User: The target is the bacterial molybdopterin synthase sulfur carrier subunit.

Target sequence: MKVNVLYFAHLKTITQKKEEKIDLPNQSTLLELHQELKKKYPHFLDTPYLSAAINEAYTHFNTSLKEGDTVCFIPPVAGG

Starting nanobody, numbered sequentially along the chain: QVQLVESGGGSVQAGGSLRLSCAASGRTSSIYLMAWFRQAPGKERENVAVINVEIGATYYAESVKGRFTISRDNAKNTVYLQMNSLKPEDTAVYYCAALTNAPDEEDFERHVDYWGQGTQVTVSS

Here is the predicted structure of the unmutated complex.
């Protein structure tokens, strides 16, 4: 299945892309997508504060992905 | 409802080691982050270490980096803090904390949903 990943802020710098289509086994989770991106991009975010959204809804990393989902990884706001 | 119970505190001489445990019970599947905080006498409580229980990523305060290790055992719903090369300055009550949502900032103490009651660690010269 294919999902579309949007990259913002520091992630855009790391990947040098605004978005990317990623091919995954059926029933892959957000966690598995994150692991694949860490393999592809050695400095992909691994902060404990990272959150993610599927189709603009915040969700846990154990959530299953579907064909055509749009995924966004959201780092914390830097400094206060 | 989530309950957190710390154990493993005690007294040790400088240079020694201790391992703290935080056992989570109740609706543990809702937990997103677990963390250790500490409060020394007369000081404000400070974050020591953080783990994202879903992705395994960690953070450490600079004062403990290289000496302390946070880890988890998801099968037991337990988080550990391995404390090596202990110093008198590490003397504090250590608190386990849990959050059910990712915080939108790294200074997340006010967003903690559940606290343990704390365990005393004393490091003597």
């Amino acid at each position: 299945m294919k999902v579309n990943v949007l990259y913002f802020a520091h992630l855009k710098t790391i990947t040098q892309k605004k978005e990317e289509k990623i091919d995954l086994p059926n029933q892959s989770t957000l966690l598995e997508l994150h692991q694949e991106l860490k393999k592809k991009y050695p400095h992909f975010l691994d902060t404990p504060y990272l959150s993610a959204a599927i189709n603009e809804a915040y969700t846990h990393f154990n959530t299953s992905l579907k064909e055509g989902d749009t995924v966004c990884f959201i780092p914390p706001v830097a400094g206060g | 409802q989530v309950q957190l119970v710390e154990s493993g505190g005690g007294s040790v001489q400088a240079g020694g080691s201790l391992r703290l445990s935080c056992a989570a019970s109740g609706r543990t599947s809702s937990i997103y982050l677990m963390a250790w905080f500490r409060q020394a006498p007369g000081k404000e409580r400070e974050n020591v270490a953080v783990i994202n229980v879903e992705i395994g990523a960690t953070y450490y305060a600079e004062s403990v980096k290289g000496r302390f290790t946070i880890s988890r055992d998801n099968a037991k719903n337990t988080v550990y803090l391995q404390m090596n090369s202990l110093k008198p300055e590490d003397t504090a009550v250590y608190y386990c904390a849990a959050l059910t949502n990712a915080p939108d900032e790294e200074d997340f103490e006010r967003h903690v949903d559940y606290w343990g009651q704390g365990t005393q660690v004393t490091v003597s010269s």

Advisor: Every structure and outcome here comes from computer prediction, with nothing measured in a lab.

User: The first variant gives the binder Ser29Ala, Val50Thr, Tyr59His and Phe108Arg. Val50 and Tyr59 in CDR2 rest on the target's Pro48 and Tyr49, Phe108 in CDR3 touches Tyr49, and Ser29 has no steady partner. What happens?

Advisor: The predicted effect is negative, with no reliable placement on the target. Three substitutions add polarity around Pro48 and Tyr49, which may prefer nonpolar neighbours. The starting design remains the baseline for comparison.

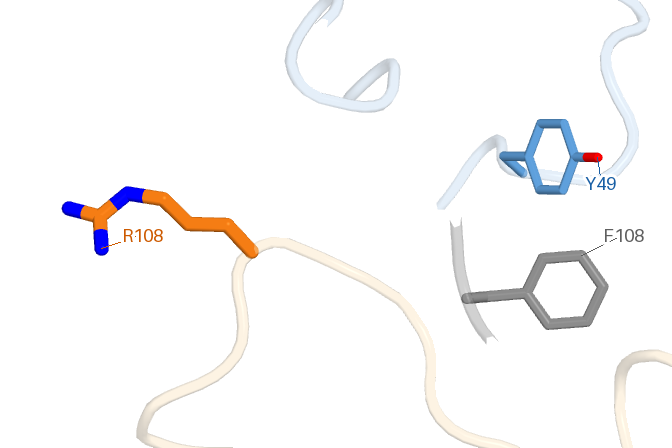
Phe108Arg near target Tyr49, with the variant laid onto the earlier pose, the old side chain gray, the new one orange and the target blue. The close-ups each come from a single predicted structure, whose polar contacts are dashed; the text counts only contacts that most of the models share.

User: What about Thr100Pro, Ala102Pro, Asp104His and Glu106Gln in CDR3? On the target, Thr100 grazes His60, Ala102 meets Ser51, Asp104 hydrogen-bonds to Val77, and Glu106 touches Tyr49 and Pro76.

Advisor: Predicted binding is essentially unchanged, so the baseline stays. Pro102 still meets Ser51, while Gln106 keeps only Tyr49. His104 retains the Val77 bond, probably because it joins two backbones and needs no particular side chain.

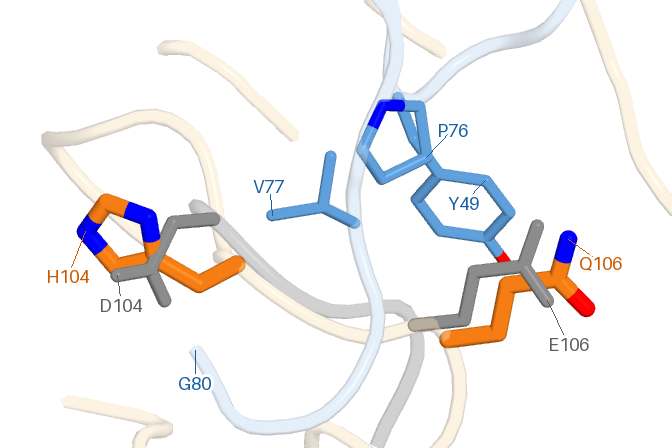
Glu106Gln and Asp104His with target Tyr49, Pro76, Val77 and Gly80.

User: Next are Ser30Gln, Tyr32Phe, Ala102Gly and Glu106Asp. In CDR1, Ser30 brushes the target's His60, while Tyr32 touches His60 and Phe61 and hydrogen-bonds to the Leu50 backbone.

Advisor: This variant is predicted to bind worse, and its position is uncertain. Losing the tyrosine hydroxyl or loosening CDR3 with glycine could matter, but the substitutions cannot be separated.

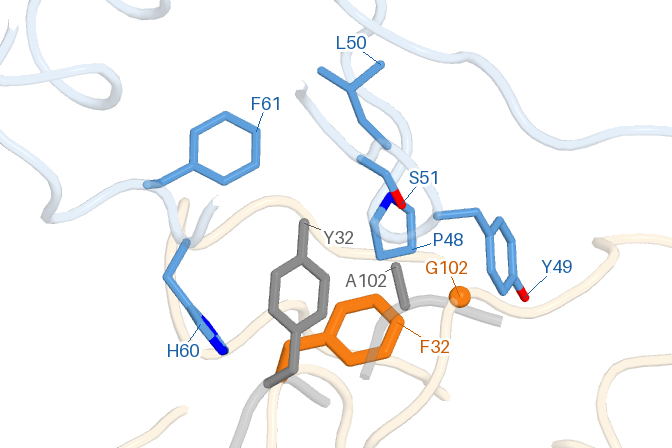
Tyr32Phe and Ala102Gly with target Pro48 to Ser51, His60 and Phe61.

User: And Ser30Asn, Asp104Asn, Glu106Tyr and Phe108Asn? The last two replace residues lying against the target's Tyr49.

Advisor: It comes out behind in the prediction, without a dependable binding mode. Trading an aromatic ring for a small polar amide at 108 may leave Tyr49 poorly covered.

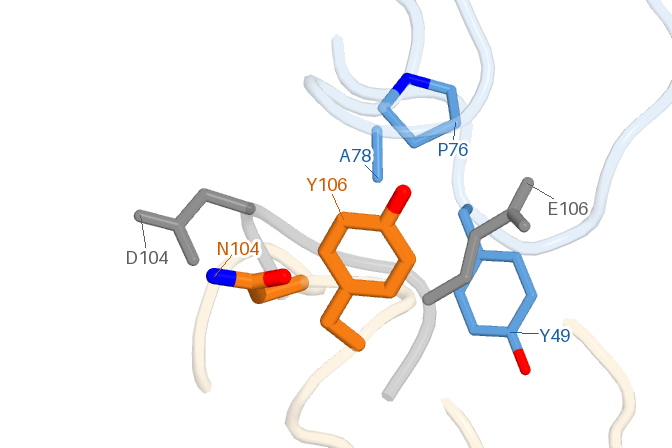
Glu106Tyr and Asp104Asn with target Tyr49, Pro76 and Ala78.

User: Now consider Ile55Tyr, Ala57Asp, Asp104Pro and Phe108Val. In CDR2, Ile55 touches the target's Leu31 and Phe61, and Ala57 lies along Asp46, Thr47 and Pro48.

Advisor: The variant is predicted to bind much more tightly and becomes the baseline. Tyr55 sits against the target's His34, Thr47, Pro48, Leu50 and Phe61, and hydrogen-bonds to the backbone from Thr47 to Leu50. Asp57 forms a salt bridge with Lys38, despite the like charge of Asp46 nearby. Pro104 keeps the Val77 bond, and Val108 still touches Tyr49. The new CDR2 interactions are the likeliest explanation, though all four substitutions arrive together.

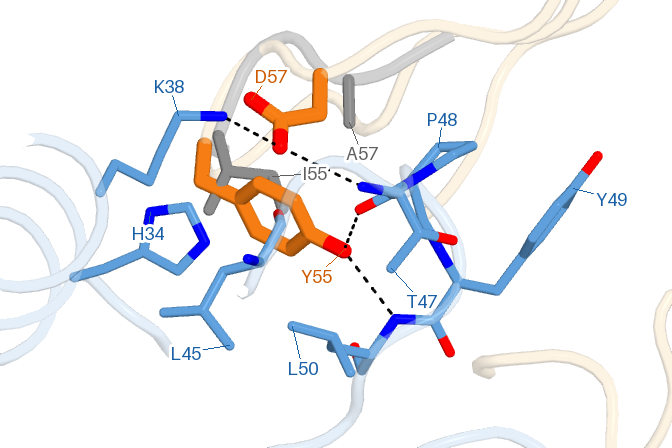
Ile55Tyr and Ala57Asp with target His34, Lys38, Leu45 and Thr47 to Leu50.

User: What do Asp57Ala and Ala102Pro do? Asp57 pairs with the target's Lys38, and Ala102 touches Ser51.

Advisor: Predicted binding is reduced. Ala57 touches only Pro48, and the binder's Tyr55 loses its packing against Thr47. Since Pro102 keeps Ser51, the missing salt bridge is the more likely cause.

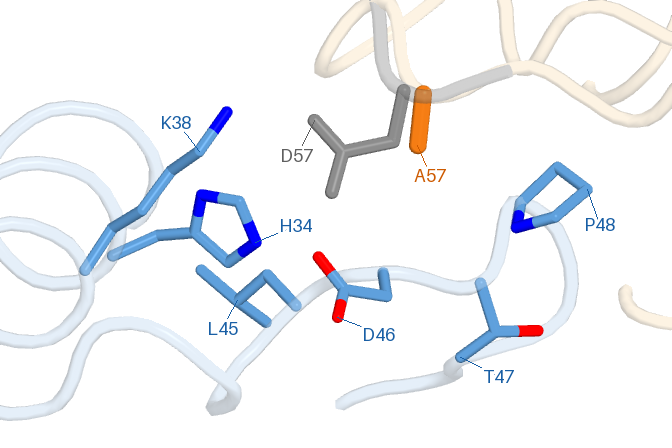
Asp57Ala with target His34, Lys38 and Leu45 to Pro48.

User: How about Tyr55Met with Glu106Ala? Tyr55 holds that network of backbone bonds, while Glu106 now touches only the target's Pro76.

Advisor: The predicted effect is strongly negative, and no trustworthy pose emerges. Methionine has neither a ring nor a hydroxyl, so it probably cannot stand in for tyrosine.

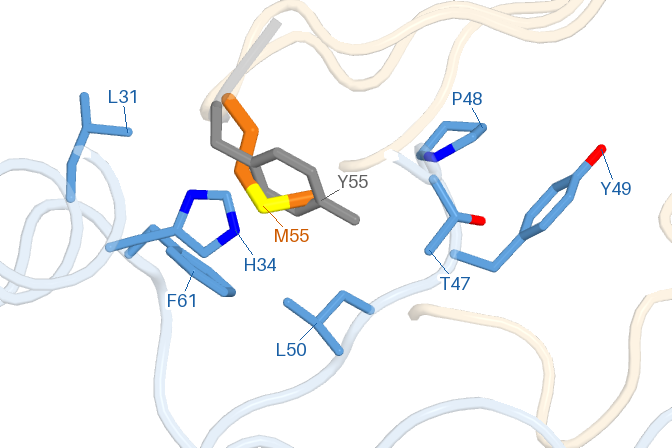
Tyr55Met with target Leu31, His34, Thr47 to Leu50 and Phe61.

User: Take Tyr32Phe, Leu33Ile, Tyr59Ile and Glu106Asp. Tyr32 bonds to the target's Leu50 backbone, Leu33 and Tyr59 cover Pro48 and Tyr49, and Glu106 touches Pro76.

Advisor: This one comes out ahead in the prediction and is the new baseline. Phe32 trades the hydrogen bond for contact with Phe61, Ile33 keeps Tyr49, Ile59 keeps both partners, and Asp106 has no steady contact. The binder's Ala102 and Glu105 gain Tyr49, while Pro104 loses its Val77 bond and Tyr55 its bond to Tyr49. Better nonpolar fit may outweigh those losses. Tyr32Phe and Glu106Asp also appear in an earlier losing variant, so context seems to matter.

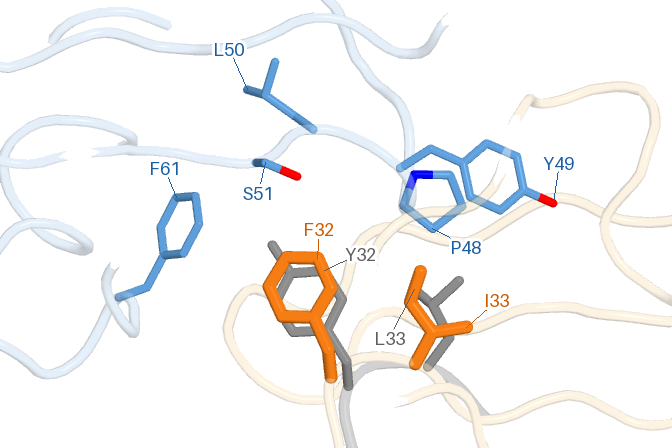
Tyr32Phe and Leu33Ile with target Pro48 to Ser51 and Phe61.

User: What of Asp106Thr and Val108Tyr? Asp106 lacks a steady partner, and Val108 touches the target's Tyr49.

Advisor: The pair is predicted to bind far worse, with no convincing placement. Tyrosine might crowd the site, but the starting design accommodates phenylalanine there, so size alone is a doubtful explanation.

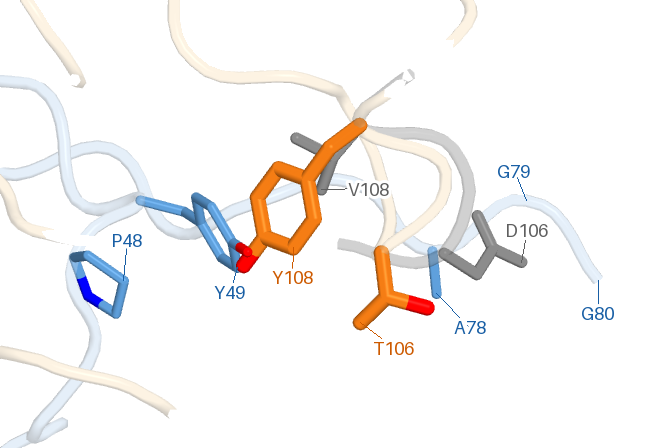
Val108Tyr and Asp106Thr laid onto the earlier pose, with target Pro48, Tyr49 and Ala78 to Gly80.

User: Suppose we combine Phe32Tyr, Ile33Leu, Tyr55Ile and Ala102Pro. Phe32 touches the target's Phe61, Ile33 and Ala102 touch Tyr49, and Tyr55 bonds to Thr47, Pro48 and Leu50.

Advisor: Predicted binding is sharply reduced. Tyr32 bonds to the Tyr49 and Leu50 backbone, Leu33 regains Pro48, and Pro102 only skims Ser51. Ile55 contacts Leu31, His34 and Phe61 but makes no hydrogen bonds, plausibly the main cost.

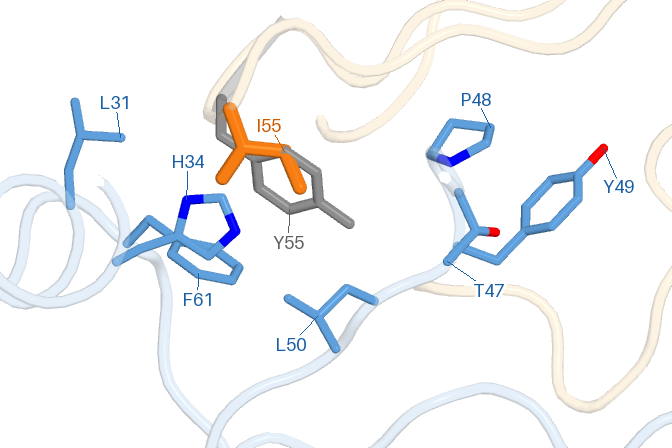
Tyr55Ile with target Leu31, His34, Thr47 to Leu50 and Phe61.

User: And Leu99Phe with Glu105Tyr, both in CDR3? Leu99 has no steady target contact, and Glu105 lies against Tyr49.

Advisor: Predicted binding is improved, and this becomes the baseline. Tyr105 lies along the target's Pro76, Val77 and Ala78, with a backbone-to-backbone bond to Val77. The binder's Pro104 gains Ala78 and Gly79, and Asp106 gains Ala78. The ring seems to suit this nonpolar C-terminal tail. Phe99 makes no steady contact, though it could help indirectly.

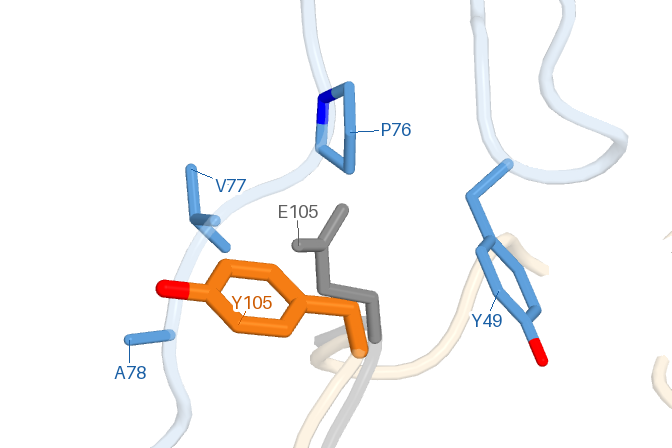
Glu105Tyr with target Tyr49, Pro76, Val77 and Ala78.

User: What follows from Tyr55Leu and Asp57Thr? These replace the residues bonding to the target's Thr47, Pro48 and Leu50 backbone and pairing with Lys38.

Advisor: The variant falls far behind in the prediction. Leu55 still touches His34, Leu50 and Phe61, but without hydrogen bonds. Thr57 bonds to the Asp46 and Thr47 backbone, which apparently cannot make up for losing both tyrosine's bonds and the salt bridge.

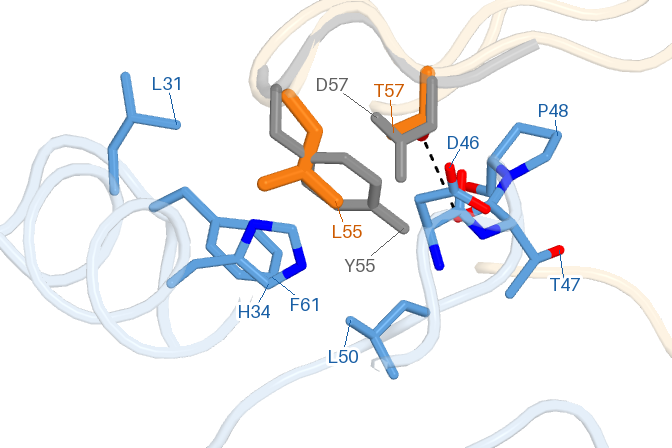
Tyr55Leu and Asp57Thr with target Leu31, His34, Asp46 to Pro48, Leu50 and Phe61.

User: Next come Tyr55Ile, Pro104Thr, Tyr105Ile and Asp106Ser. The three CDR3 residues line the target's tail, where Asp106 also bonds to the Gly79 backbone.

Advisor: It is predicted to bind much more weakly, and its pose is unreliable. Two separate contact patches change at once, and either could be responsible.

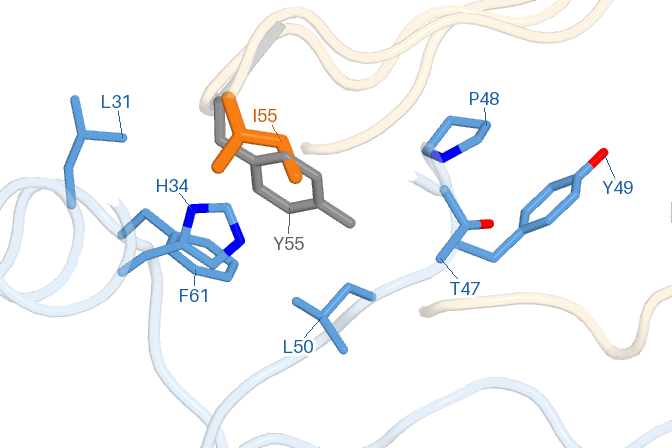
Tyr55Ile with target Leu31, His34, Thr47 to Leu50 and Phe61.

User: What about Ser29Asn, Tyr55Arg, Pro103Glu and Pro104Ala? Besides Tyr55's network, Ser29 grazes the target's His60, Pro103 touches Tyr49, and Pro104 touches Ala78 and Gly79.

Advisor: The predicted effect is heavily negative, leaving no credible docking. Arginine brings charge into a largely nonpolar site, and removing both prolines may make CDR3 too flexible.

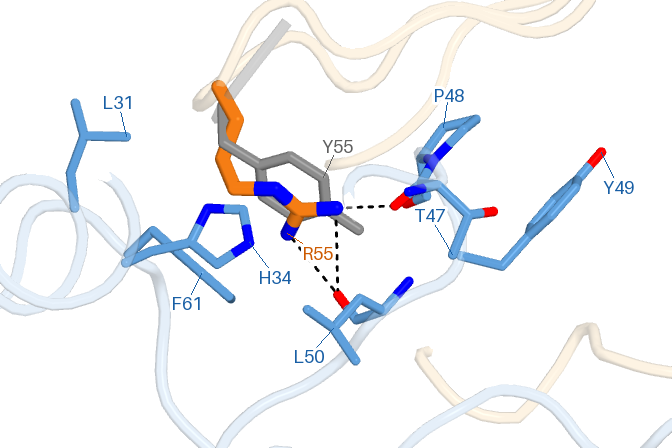
Tyr55Arg with target Leu31, His34, Thr47 to Leu50 and Phe61.

User: How do Tyr55Phe and Ile59Phe fare? Tyr55's ring touches the target's His34, Pro48, Leu50 and Phe61, and Ile59 touches Pro48.

Advisor: They are predicted to bind much worse. Phe55 keeps all those ring contacts and Phe59 keeps Pro48, but the backbone hydrogen bonds from 55 vanish. That points to tyrosine's hydroxyl, although the added bulk at 59 may contribute.

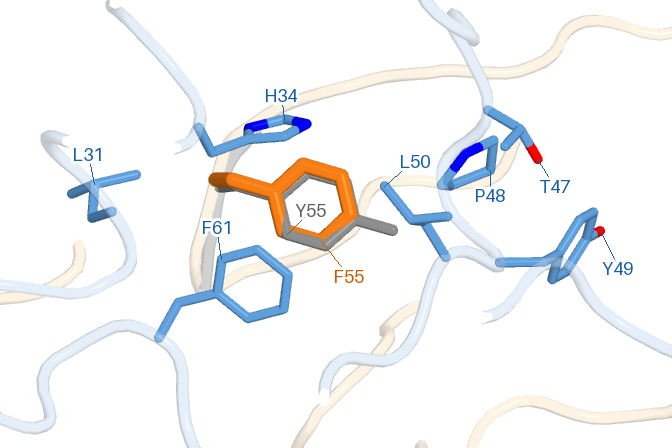
Tyr55Phe with target Leu31, His34, Thr47 to Leu50 and Phe61.

User: And Glu54Leu with Tyr105Ile? Glu54 in CDR2 touches and hydrogen-bonds to the target's His60 and Phe61, the latter through its backbone. Tyr105 spans Pro76 to Ala78.

Advisor: Predicted binding is greatly reduced. Leu54 touches only Phe61, with both bonds gone. Ile105 keeps the Val77 bond and touches Tyr49 and Pro76, but it and Pro104 both lose Ala78. The missing carboxylate and the thinner cover on the tail could each count.

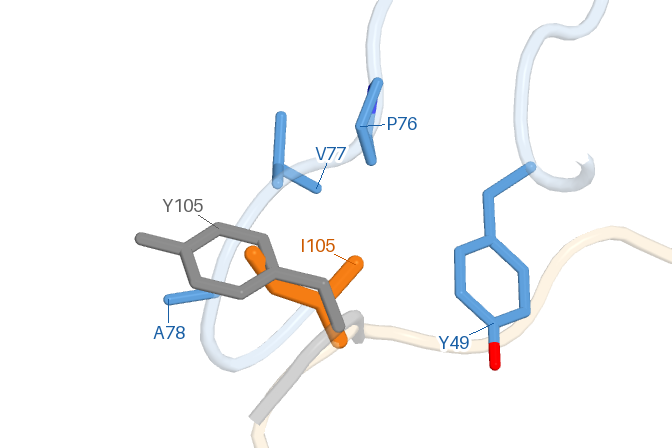
Tyr105Ile with target Tyr49, Pro76, Val77 and Ala78.

User: Consider Phe32Val and Pro104Ile. Phe32 rests on the target's Phe61, and Pro104 on Ala78 and Gly79.

Advisor: This comes out well behind in the prediction. Val32 merely brushes His60, and Ile104 shifts to Val77. The binder's Tyr105 and Asp106 lose their bonds to the tail, suggesting that proline holds this loop in shape. The lost aromatic contact may also matter.

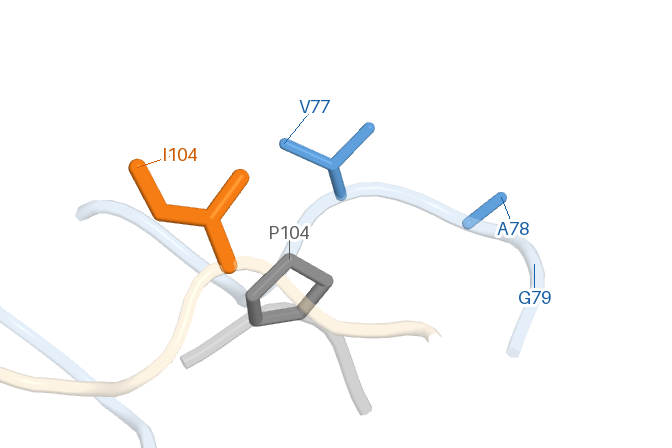
Pro104Ile with target Val77, Ala78 and Gly79.

User: What do Ser29Leu and Glu54Val do? Ser29 lightly touches the target's His60, and Glu54 bonds to His60 and Phe61.

Advisor: The variant is predicted to bind far more weakly. Leu29 has no steady contact, and Val54 touches only Leu31. With Ser29 so marginal, the loss of Glu54's hydrogen bonds is the likelier cause, consistent with Glu54Leu.

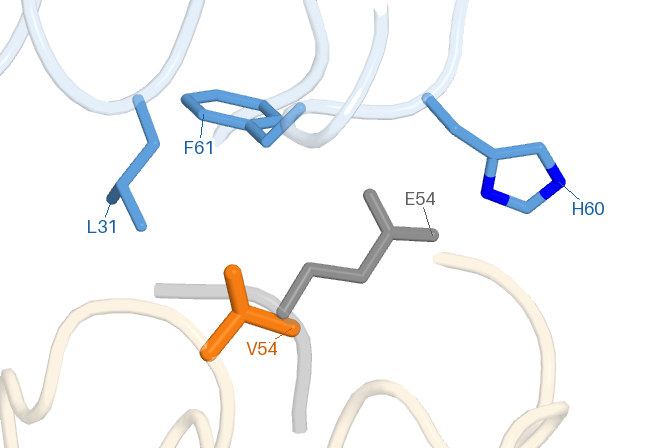
Glu54Val with target Leu31, His60 and Phe61.

User: What about Ala102Pro and Asp106Gln? Ala102 touches the target's Tyr49, while Asp106 touches Ala78 and bonds to Gly79.

Advisor: The predicted effect is markedly negative. Pro102 just grazes Ser51, and Gln106 has no steady partner. The binder's Pro104 leaves the tail, and Phe32 shifts from Phe61 to His60. CDR3 seems to lose its fit, through either substitution or both.

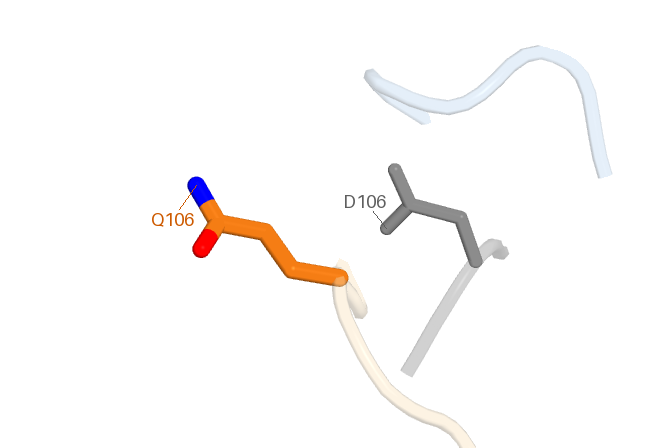
Asp106Gln with the old binder laid onto the new pose and no target residue near enough to draw.

User: Which design is best overall, and what does this target want?

Advisor: The best is the baseline reached with Leu99Phe and Glu105Tyr. It also carries Tyr32Phe, Leu33Ile, Ile55Tyr, Ala57Asp, Tyr59Ile, Asp104Pro, Glu106Asp and Phe108Val. It is predicted to bind far better than the start, with a confidently modelled interface.

Its sequence is: QVQLVESGGGSVQAGGSLRLSCAASGRTSSIFIMAWFRQAPGKERENVAVINVEYGDTIYAESVKGRFTISRDNAKNTVYLQMNSLKPEDTAVYYCAAFTNAPPYDDVERHVDYWGQGTQVTVSS

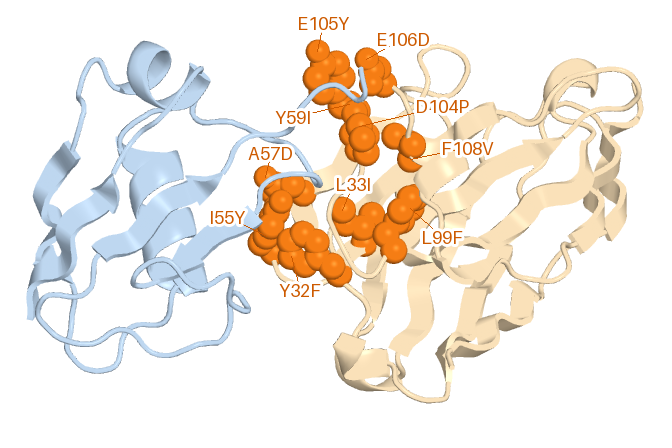
The whole final complex, with the target pale blue, the binder pale orange and side chains differing from the start as orange spheres.

The predictions most consistently favor tyrosine at binder position 55, where the ring fits among the target's His34, Pro48, Leu50 and Phe61 and the hydroxyl can reach the backbone. Beside it, they favor Glu54 for hydrogen bonds to His60 and Phe61, and Asp57 for the salt bridge to Lys38. The binder's Asn52, never varied, bonds to the Pro48 backbone.

Around the target's Pro48 and Tyr49, they favor nonpolar cover from Ile33, Val50, Ile59, Ala102, Pro103 and Val108, with Phe32 against Phe61. Along the target's tail, they favor rigid Pro104, aromatic Tyr105 and the short acidic Asp106.

They argue against replacing Tyr55, even with phenylalanine, against nonpolar residues at 54, against losing the charge at 57, and against polar residues at 108 or disturbing positions 102 to 106 once they fit the tail. Because every variant combines substitutions, each single-position preference remains an inference.